# Design review: a minibinder for an Exiguobacterium S9 peptidase

The target was the peptidase S9 prolyl oligopeptidase catalytic domain-containing protein from Exiguobacterium.

Target sequence: MYSPNADWFELPRQGPFRTFRVFYETSDGERVGAYVILPVHANGQGLLYLRGGTRNIGMVRPTRLMQFAQAGYLVMAPFYRGNLGGTGKEDFGHRDILDAISAFDWLDQYVERTSVFGFSRGGQMALLLAHHREVARTVSWAGVTNLTWTYEEQQTMRKMLRRFTGGVPQQQLQAYRVRSPLYFPPQGEILLIHGLYDQNVRLRHATNYAARYPEQTRLIIYQYAHQFPIHQKMLVTKQVIDWMLSE

Starting minibinder sequence: MSKIITKKEFEKLVKRLSKKYFSDYEINENGKLEVIIIGDKGIFVVAEYDPKTETAEVWELKFLK

A model of the two together, with the target as the first chain:
Amino acid sequence: MYSPNADWFELPRQGPFRTFRVFYETSDGERVGAYVILPVHANGQGLLYLRGGTRNIGMVRPTRLMQFAQAGYLVMAPFYRGNLGGTGKEDFGHRDILDAISAFDWLDQYVERTSVFGFSRGGQMALLLAHHREVARTVSWAGVTNLTWTYEEQQTMRKMLRRFTGGVPQQQLQAYRVRSPLYFPPQGEILLIHGLYDQNVRLRHATNYAARYPEQTRLIIYQYAHQFPIHQKMLVTKQVIDWMLSE
Amino acid sequence: MSKIITKKEFEKLVKRLSKKYFSDYEINENGKLEVIIIGDKGIFVVAEYDPKTETAEVWELKFLK
Repeated sequence: MYSPNADWFELPRQGPFRTFRVFYETSDGERVGAYVILPVHANGQGLLYLRGGTRNIGMVRPTRLMQFAQAGYLVMAPFYRGNLGGTGKEDFGHRDILDAISAFDWLDQYVERTSVFGFSRGGQMALLLAHHREVARTVSWAGVTNLTWTYEEQQTMRKMLRRFTGGVPQQQLQAYRVRSPLYFPPQGEILLIHGLYDQNVRLRHATNYAARYPEQTRLIIYQYAHQFPIHQKMLVTKQVIDWMLSE
Repeated sequence: MSKIITKKEFEKLVKRLSKKYFSDYEINENGKLEVIIIGDKGIFVVAEYDPKTETAEVWELKFLK
């Protein structure tokens, strides 16, 4: 059974799956919290789940992860630095990418291979991770690929983005670029899931990424917005799992 | 296969299932209440309640029963 040293705290059971709050250390020395969920019938693989949102907004819920554990994955889902007892401060895809990279490296040492799944901001994190590590199967669901477009598309996020980057895109080109997966080729296979009517992360994020890296990328577009209806989310997640487990 | 039920039927269903099984609730961006019911073998019911119509759509996942 997988157990990092003294920083595991078991939560009350949620169905058949043992669930833990854990802390791990990043390569740059931050303490980061995460959920870890144990499968009942292990498939021998790990699943790194990269949440959307920031701080307490869009924080991952264990029930979102259960579908992966049900498929047999050892599941790990970081909260990102500075959250729920963690140290440091999020910076939306610059230093905090080390939270994802370090979690991947930790998880991958205990399983035959680790797949990566990210939603929204977590899709950005997943695609950046896929540049820094040879991840055989990476899923980006409604993922940000160009942070300049996020600035244009989401007025409610503009102040936060200026704080993270030091300014507007025209004045801070490199700060936006380093946070944008579009400019960083992946090392493995990518599956992009995106809603045609997504107004939070517009479809151009997915189509431009797929066009730039066509030999590594498969794009599937659904007739939904940023949030899929719950049943469709579950059905599409099953299809994604089937892809991640395929030869 | 989905099933549309009334508010009253939805409340009764969730009350009954939550006594035996873990249930999780979230209001989504469209203002609808999402429900996930986790049974002995994993997720087996998902539902979406729309307060504007006072109806819910419910899906039972066969492999969990």

All complexes were modeled, and the binding outcomes drawn from them were predictions rather than measurements.

## 1. E29Y and E34I

The first variant combined E29Y and E34I and was predicted to be severely damaging relative to the starting design, which remained the incumbent. Binder E29, in a loop, had rested against target Q227, while binder E34, on strand 3, had lain against target I230. The variant could not be placed reliably on the target, so there were no new contacts to interpret, and neither replacement could be blamed alone.

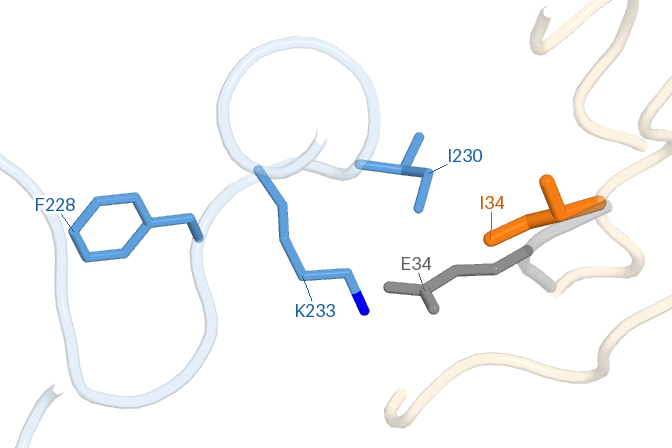
E34I beside target F228, I230 and K233, with the old side chain in gray, the new one in orange and target residues in blue. Here and below, any dashes link polar atoms that lie close in one sampled model; the text follows the consensus of the predictions, so the two can differ.

## 2. F22D

F22D was predicted to be highly damaging and was dropped. The ring of binder loop residue F22 had leaned on target Q14, and with aspartate there, no dependable complex emerged. A short, charged side chain probably could not replace the broad packing surface of the ring.

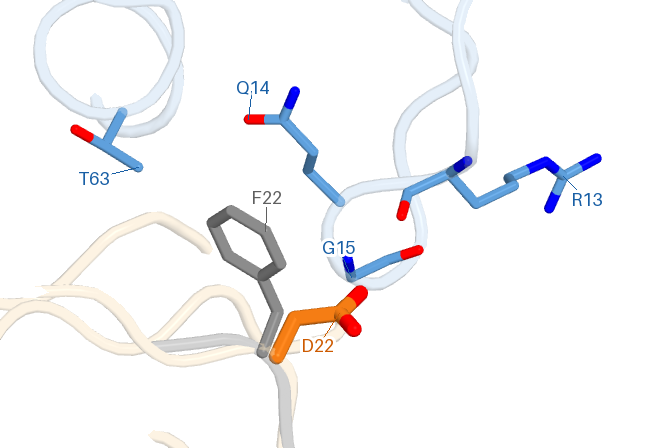
F22D, with the variant superimposed on the earlier design's pose, near target R13, Q14, G15 and T63.

## 3. E34Y and D40V

Pairing E34Y with D40V was predicted to be very damaging, and the incumbent stood. Both positions lay on binder strand 3, where E34 had met target I230 and D40 had only grazed target P16. The variant's binding arrangement was uncertain. Both variants lacking E34 had now fared badly, which suggested a role for the glutamate, although each carried a second replacement.

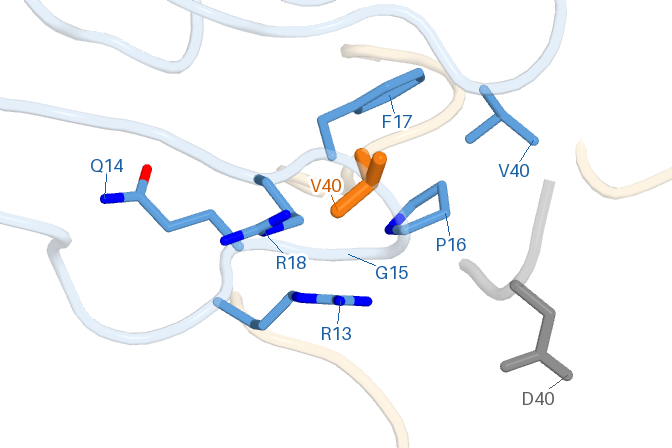
Binder D40V, with the variant overlaid on the earlier design's pose, near target Q14, G15, P16 and F17.

## 4. F22Y

F22Y was predicted to be tolerated, ranking about level with the incumbent, and was not adopted. The binder's tyrosine preserved the contact with target Q14 and also reached target T63. Keeping an aromatic ring apparently preserved the fit, while the hydroxyl and the added contact brought no clear benefit.

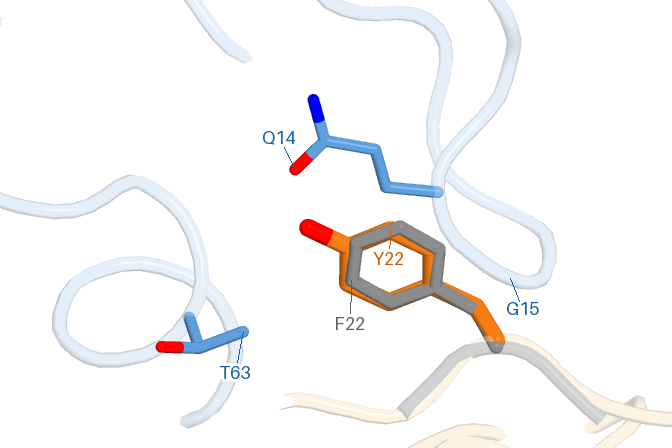
F22Y alongside target Q14, G15 and T63.

## 5. F22Q

The prediction for F22Q was strongly damaging, so phenylalanine stayed. Where the incumbent had set its ring against target Q14, this variant found no convincing placement. Glutamine is neutral, so charge alone was unlikely to explain the earlier aspartate result. Loss of the ring was the simpler explanation for both.

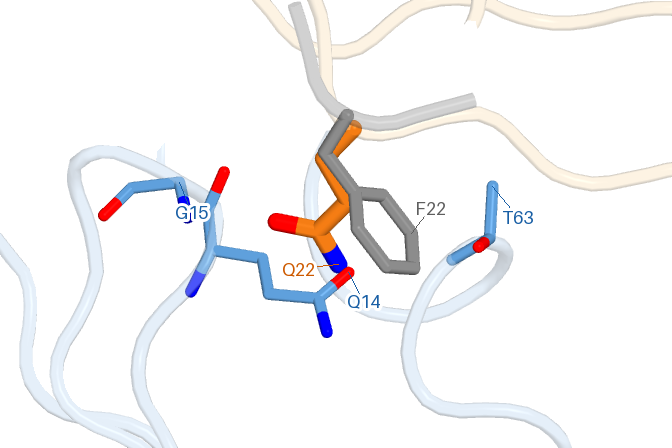
F22Q with target residues Q14, G15 and T63.

## 6. I38A

I38A, on binder strand 3, was predicted to be advantageous and became the incumbent. Isoleucine had contacted target G15, whereas alanine sat against M66 in a target helix. Elsewhere, binder I43 lost its contact with target Q67. Trimming a branched side chain to a methyl group may have let the strand settle more comfortably against the hydrophobic methionine.

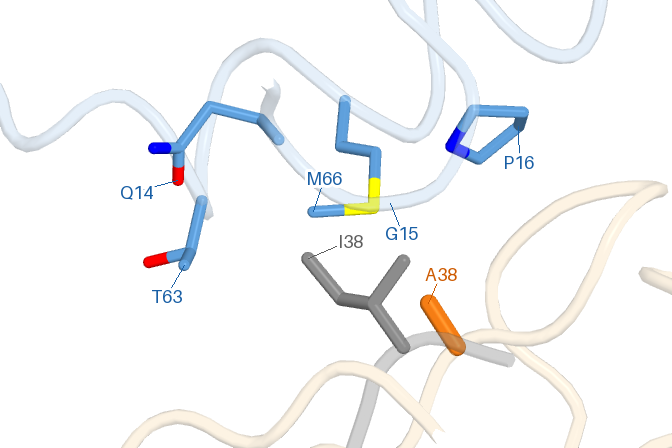
I38A among target Q14, G15, P16, T63 and M66.

## 7. D40V and L64Y

Together, D40V and L64Y were predicted to be highly advantageous, and both were carried forward. In the binder's terminal loop, L64 had contacted target Q67 and hydrogen-bonded through its backbone to target Q70. Y64 instead lay against target Q70, A71, K238 and I241, with hydrogen bonds to D242 and the backbone of K238. Tyrosine seemed well suited to this site between helices, offering a ring for packing and a hydroxyl for polar partners.

Binder D40 had skimmed target P16, and V40 made no persistent contact. Binder K20 gained a backbone-to-backbone hydrogen bond with target G15, while binder Y21 and F22 gained packing against target G15 and P62, respectively. The contacts changed most around Y64, but neither replacement was tested alone, so the gain belonged to the pair.

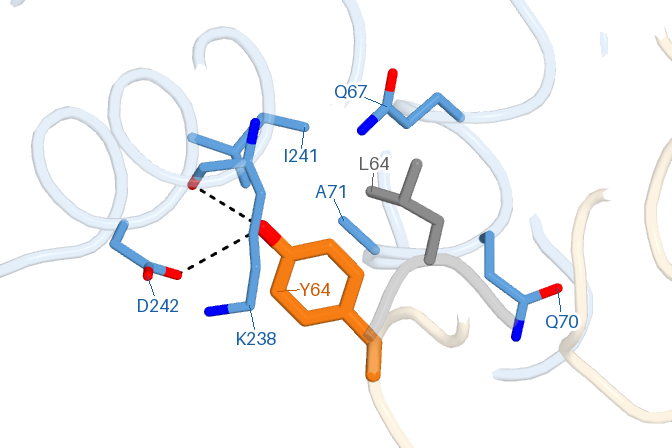
L64Y, with the old binder superimposed on the new pose, among target Q67, Q70, A71, K238, I241 and D242.

## 8. F22I

Against the new incumbent, F22I was predicted to be severely damaging and was discarded. Binder F22 by then nestled among target Q14, P62, T63 and M66, and the isoleucine variant gave no trustworthy complex. Hydrophobicity alone appeared insufficient. Taken with the aspartate, glutamine and tyrosine variants, this pointed to a need for a flat aromatic side chain.

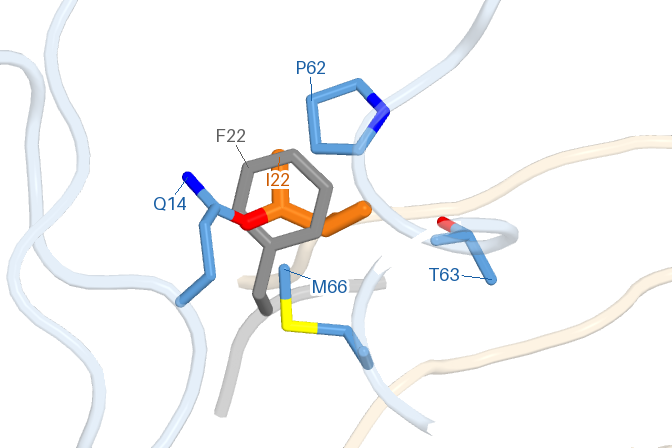
F22I beside target Q14, P62, T63 and M66.

## 9. V46Y

V46Y, on binder strand 4, was predicted to be very damaging, leaving the incumbent in place. Valine had fitted against I230 and M234, a hydrophobic patch on a target helix. With tyrosine, the binder's position could not be established. The larger side chain may have crowded a closely packed spot or buried its hydroxyl without a partner.

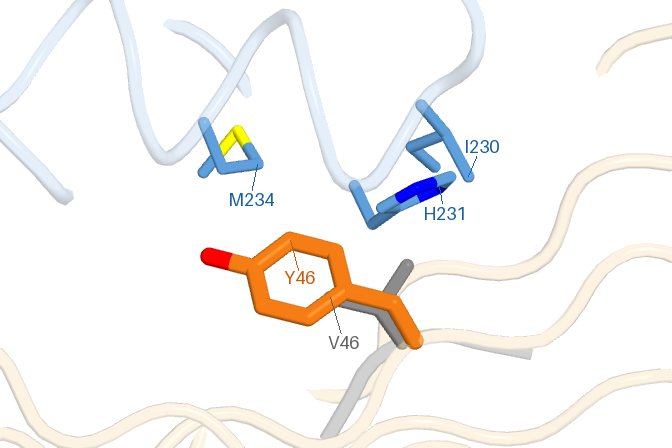
V46Y next to target I230, H231 and M234.

## 10. Y25S

An advantageous outcome was predicted for Y25S, which became the incumbent. This position on binder strand 2 made only glancing contact with target R61, both before and after the replacement. The differences lay elsewhere: binder A38, V40 and F63 gained packing against target F17, P16 and L235, respectively, while binder Y21 lost its packing against target G15. A small adjustment in how the binder sat was plausible, but the serine's own contacts did not explain the gain.

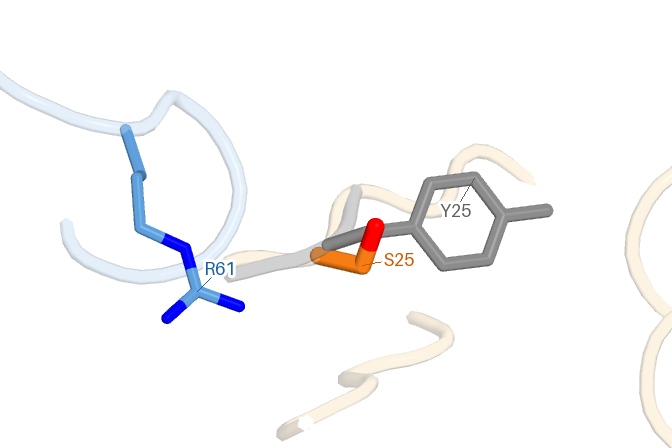
Y25S near target R61.

## 11. E26Y

E26Y was predicted to be damaging and was not retained. Binder E26, on strand 2, had both lain against target R61 and formed a salt bridge with it. Tyrosine kept only the packing, and binder D24 also lost its salt bridge and backbone hydrogen bond to that arginine.

Binder S25 gained a backbone hydrogen bond to target R61, binder Y21 regained target G15, and binder F22 exchanged target T63 for Q14. These changes evidently did not compensate, suggesting that the positively charged arginine was better served by acidic partners than by a ring.

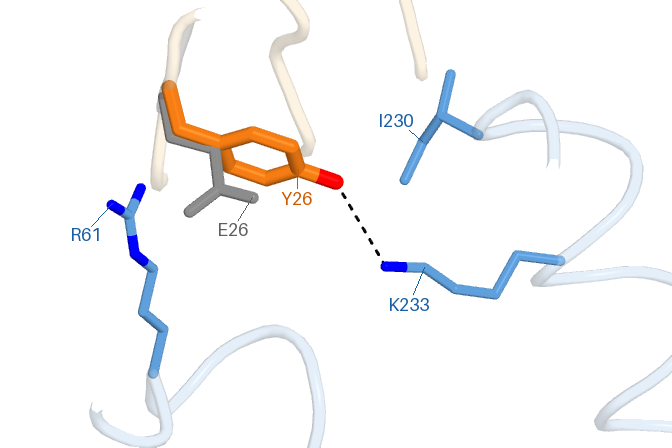
E26Y with target R61, I230 and K233.

## 12. V35Y and F63K

The variant carrying V35Y and F63K was predicted to be strongly damaging, and neither replacement was kept. Binder V35, on strand 3, had only brushed target R61, whereas binder loop residue F63 had packed among target Q67, M234, L235 and K238. No reliable arrangement was obtained for the variant. Lysine could have sacrificed hydrophobic packing and been repelled by target K238, but a bulky tyrosine at position 35 could also have disturbed the binder's fold.

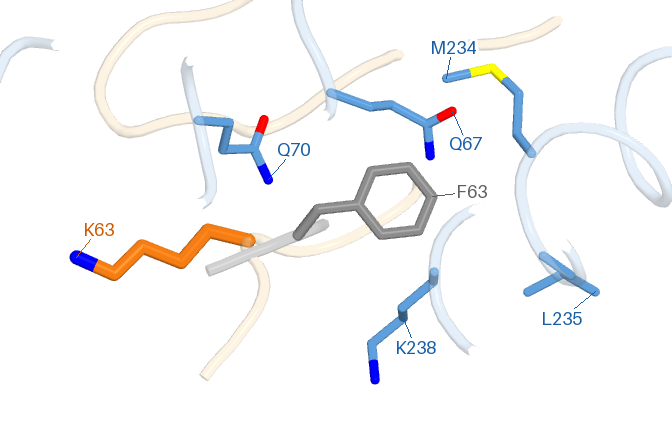
F63K among target Q67, Q70, M234, L235 and K238.

## 13. E29D and F63Y

Combining E29D with F63Y was predicted to be damaging, so the incumbent held. Binder position 29 stayed at the fringe of target Q227. Binder Y63 hydrogen-bonded to target Q67 and the backbone of M234, and lay against Q67, Q70 and K238, but lacked phenylalanine's packing against M234 and L235.

Binder A38, V40 and Y64 lost their respective contacts with target F17, P16 and Q70. In return, binder Y21 reached target G15, and binder E34 and I36 made new contacts with target R61. Accommodating the hydroxyl may have shifted the binder off favorable hydrophobic contacts, although an effect of E29D could not be excluded.

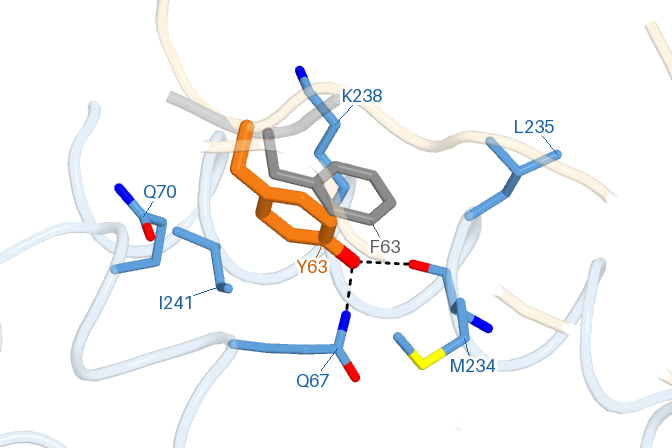
F63Y beside target Q67, Q70, M234, L235, K238 and I241.

## 14. Y21N

Y21N, in a binder loop, was predicted to be damaging and was set aside. Tyrosine and asparagine alike made only marginal contact with target Q14 and G15. The visible loss was remote: the hydrogen bond from binder Y64 to target D242. Local contacts did not account for the result, though the ring may have helped to shape its loop.

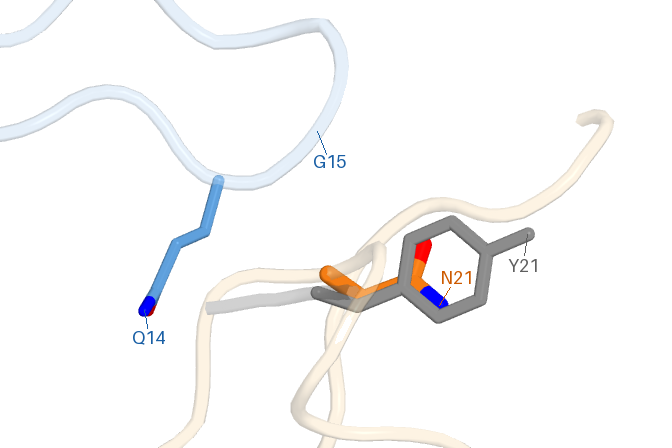
Y21N near target Q14 and G15.

## 15. Y21K and F63R

For Y21K with F63R, the predicted effect was severely damaging, and the incumbent was unchanged. Binder Y21 had sat at the edge of target Q14 and G15, and binder F63 had covered target Q67, M234, L235 and K238. The variant had no well-defined position on the target. Arginine, like lysine, was plausibly a poor match for a hydrophobic patch beside target K238. However, replacing Y21 had already been damaging by itself, so either change could have contributed.

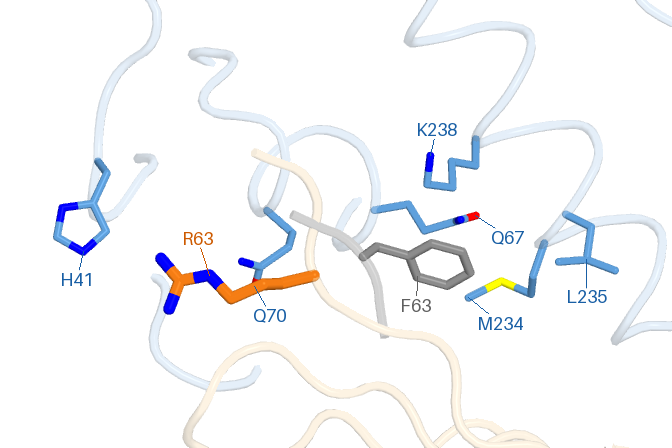
F63R with target H41, Q67, Q70, M234, L235 and K238.

## The resulting design and the target's preferences

The best design overall was variant 10, which carried Y25S, I38A, D40V and L64Y. This combination was predicted to be highly advantageous over the start, and its interface was modeled with confidence.

Final sequence: MSKIITKKEFEKLVKRLSKKYFSDSEINENGKLEVIIAGVKGIFVVAEYDPKTETAEVWELKFYK

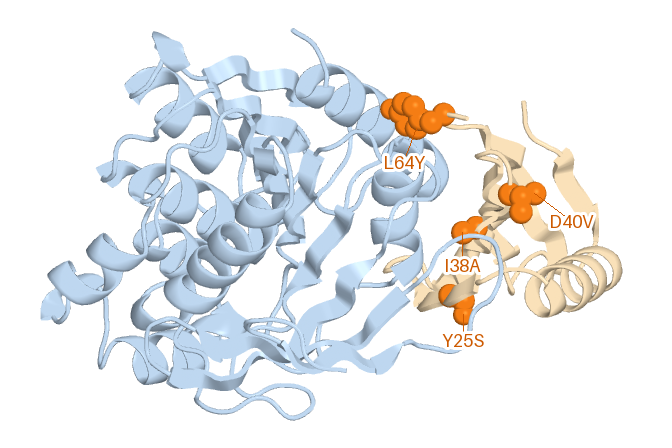
The whole final complex, with the target in pale blue, the binder in pale orange and side chains that differ from the start as orange spheres.

The predictions favored acidic binder residues around target R61. D24, E26 and E34 all formed salt bridges with it, and E26 had the most direct support, having been replaced alone. They also favored an aromatic ring at binder position 22, against target P62, T63 and M66.

Along the target helices, the preferred design used hydrophobic side chains. Binder I36 and V46 covered target I230 and M234, binder F44 and L61 also met M234, and binder W59 rested on target H231. A small residue suited binder position 38, beside target F17 and M66, and serine outranked tyrosine at binder position 25. At the binder's tail, the favored arrangement set F63 against target M234 and L235, with Y64, introduced together with V40, reaching target K238 and D242.

The predictions argued against nonaromatic residues at binder position 22, a bulky ring at 46, loss of the acid at 26 and asparagine at 21. Replacing binder E34 or putting a polar or positive group at position 63 also looked unfavorable, although that evidence came only from paired replacements.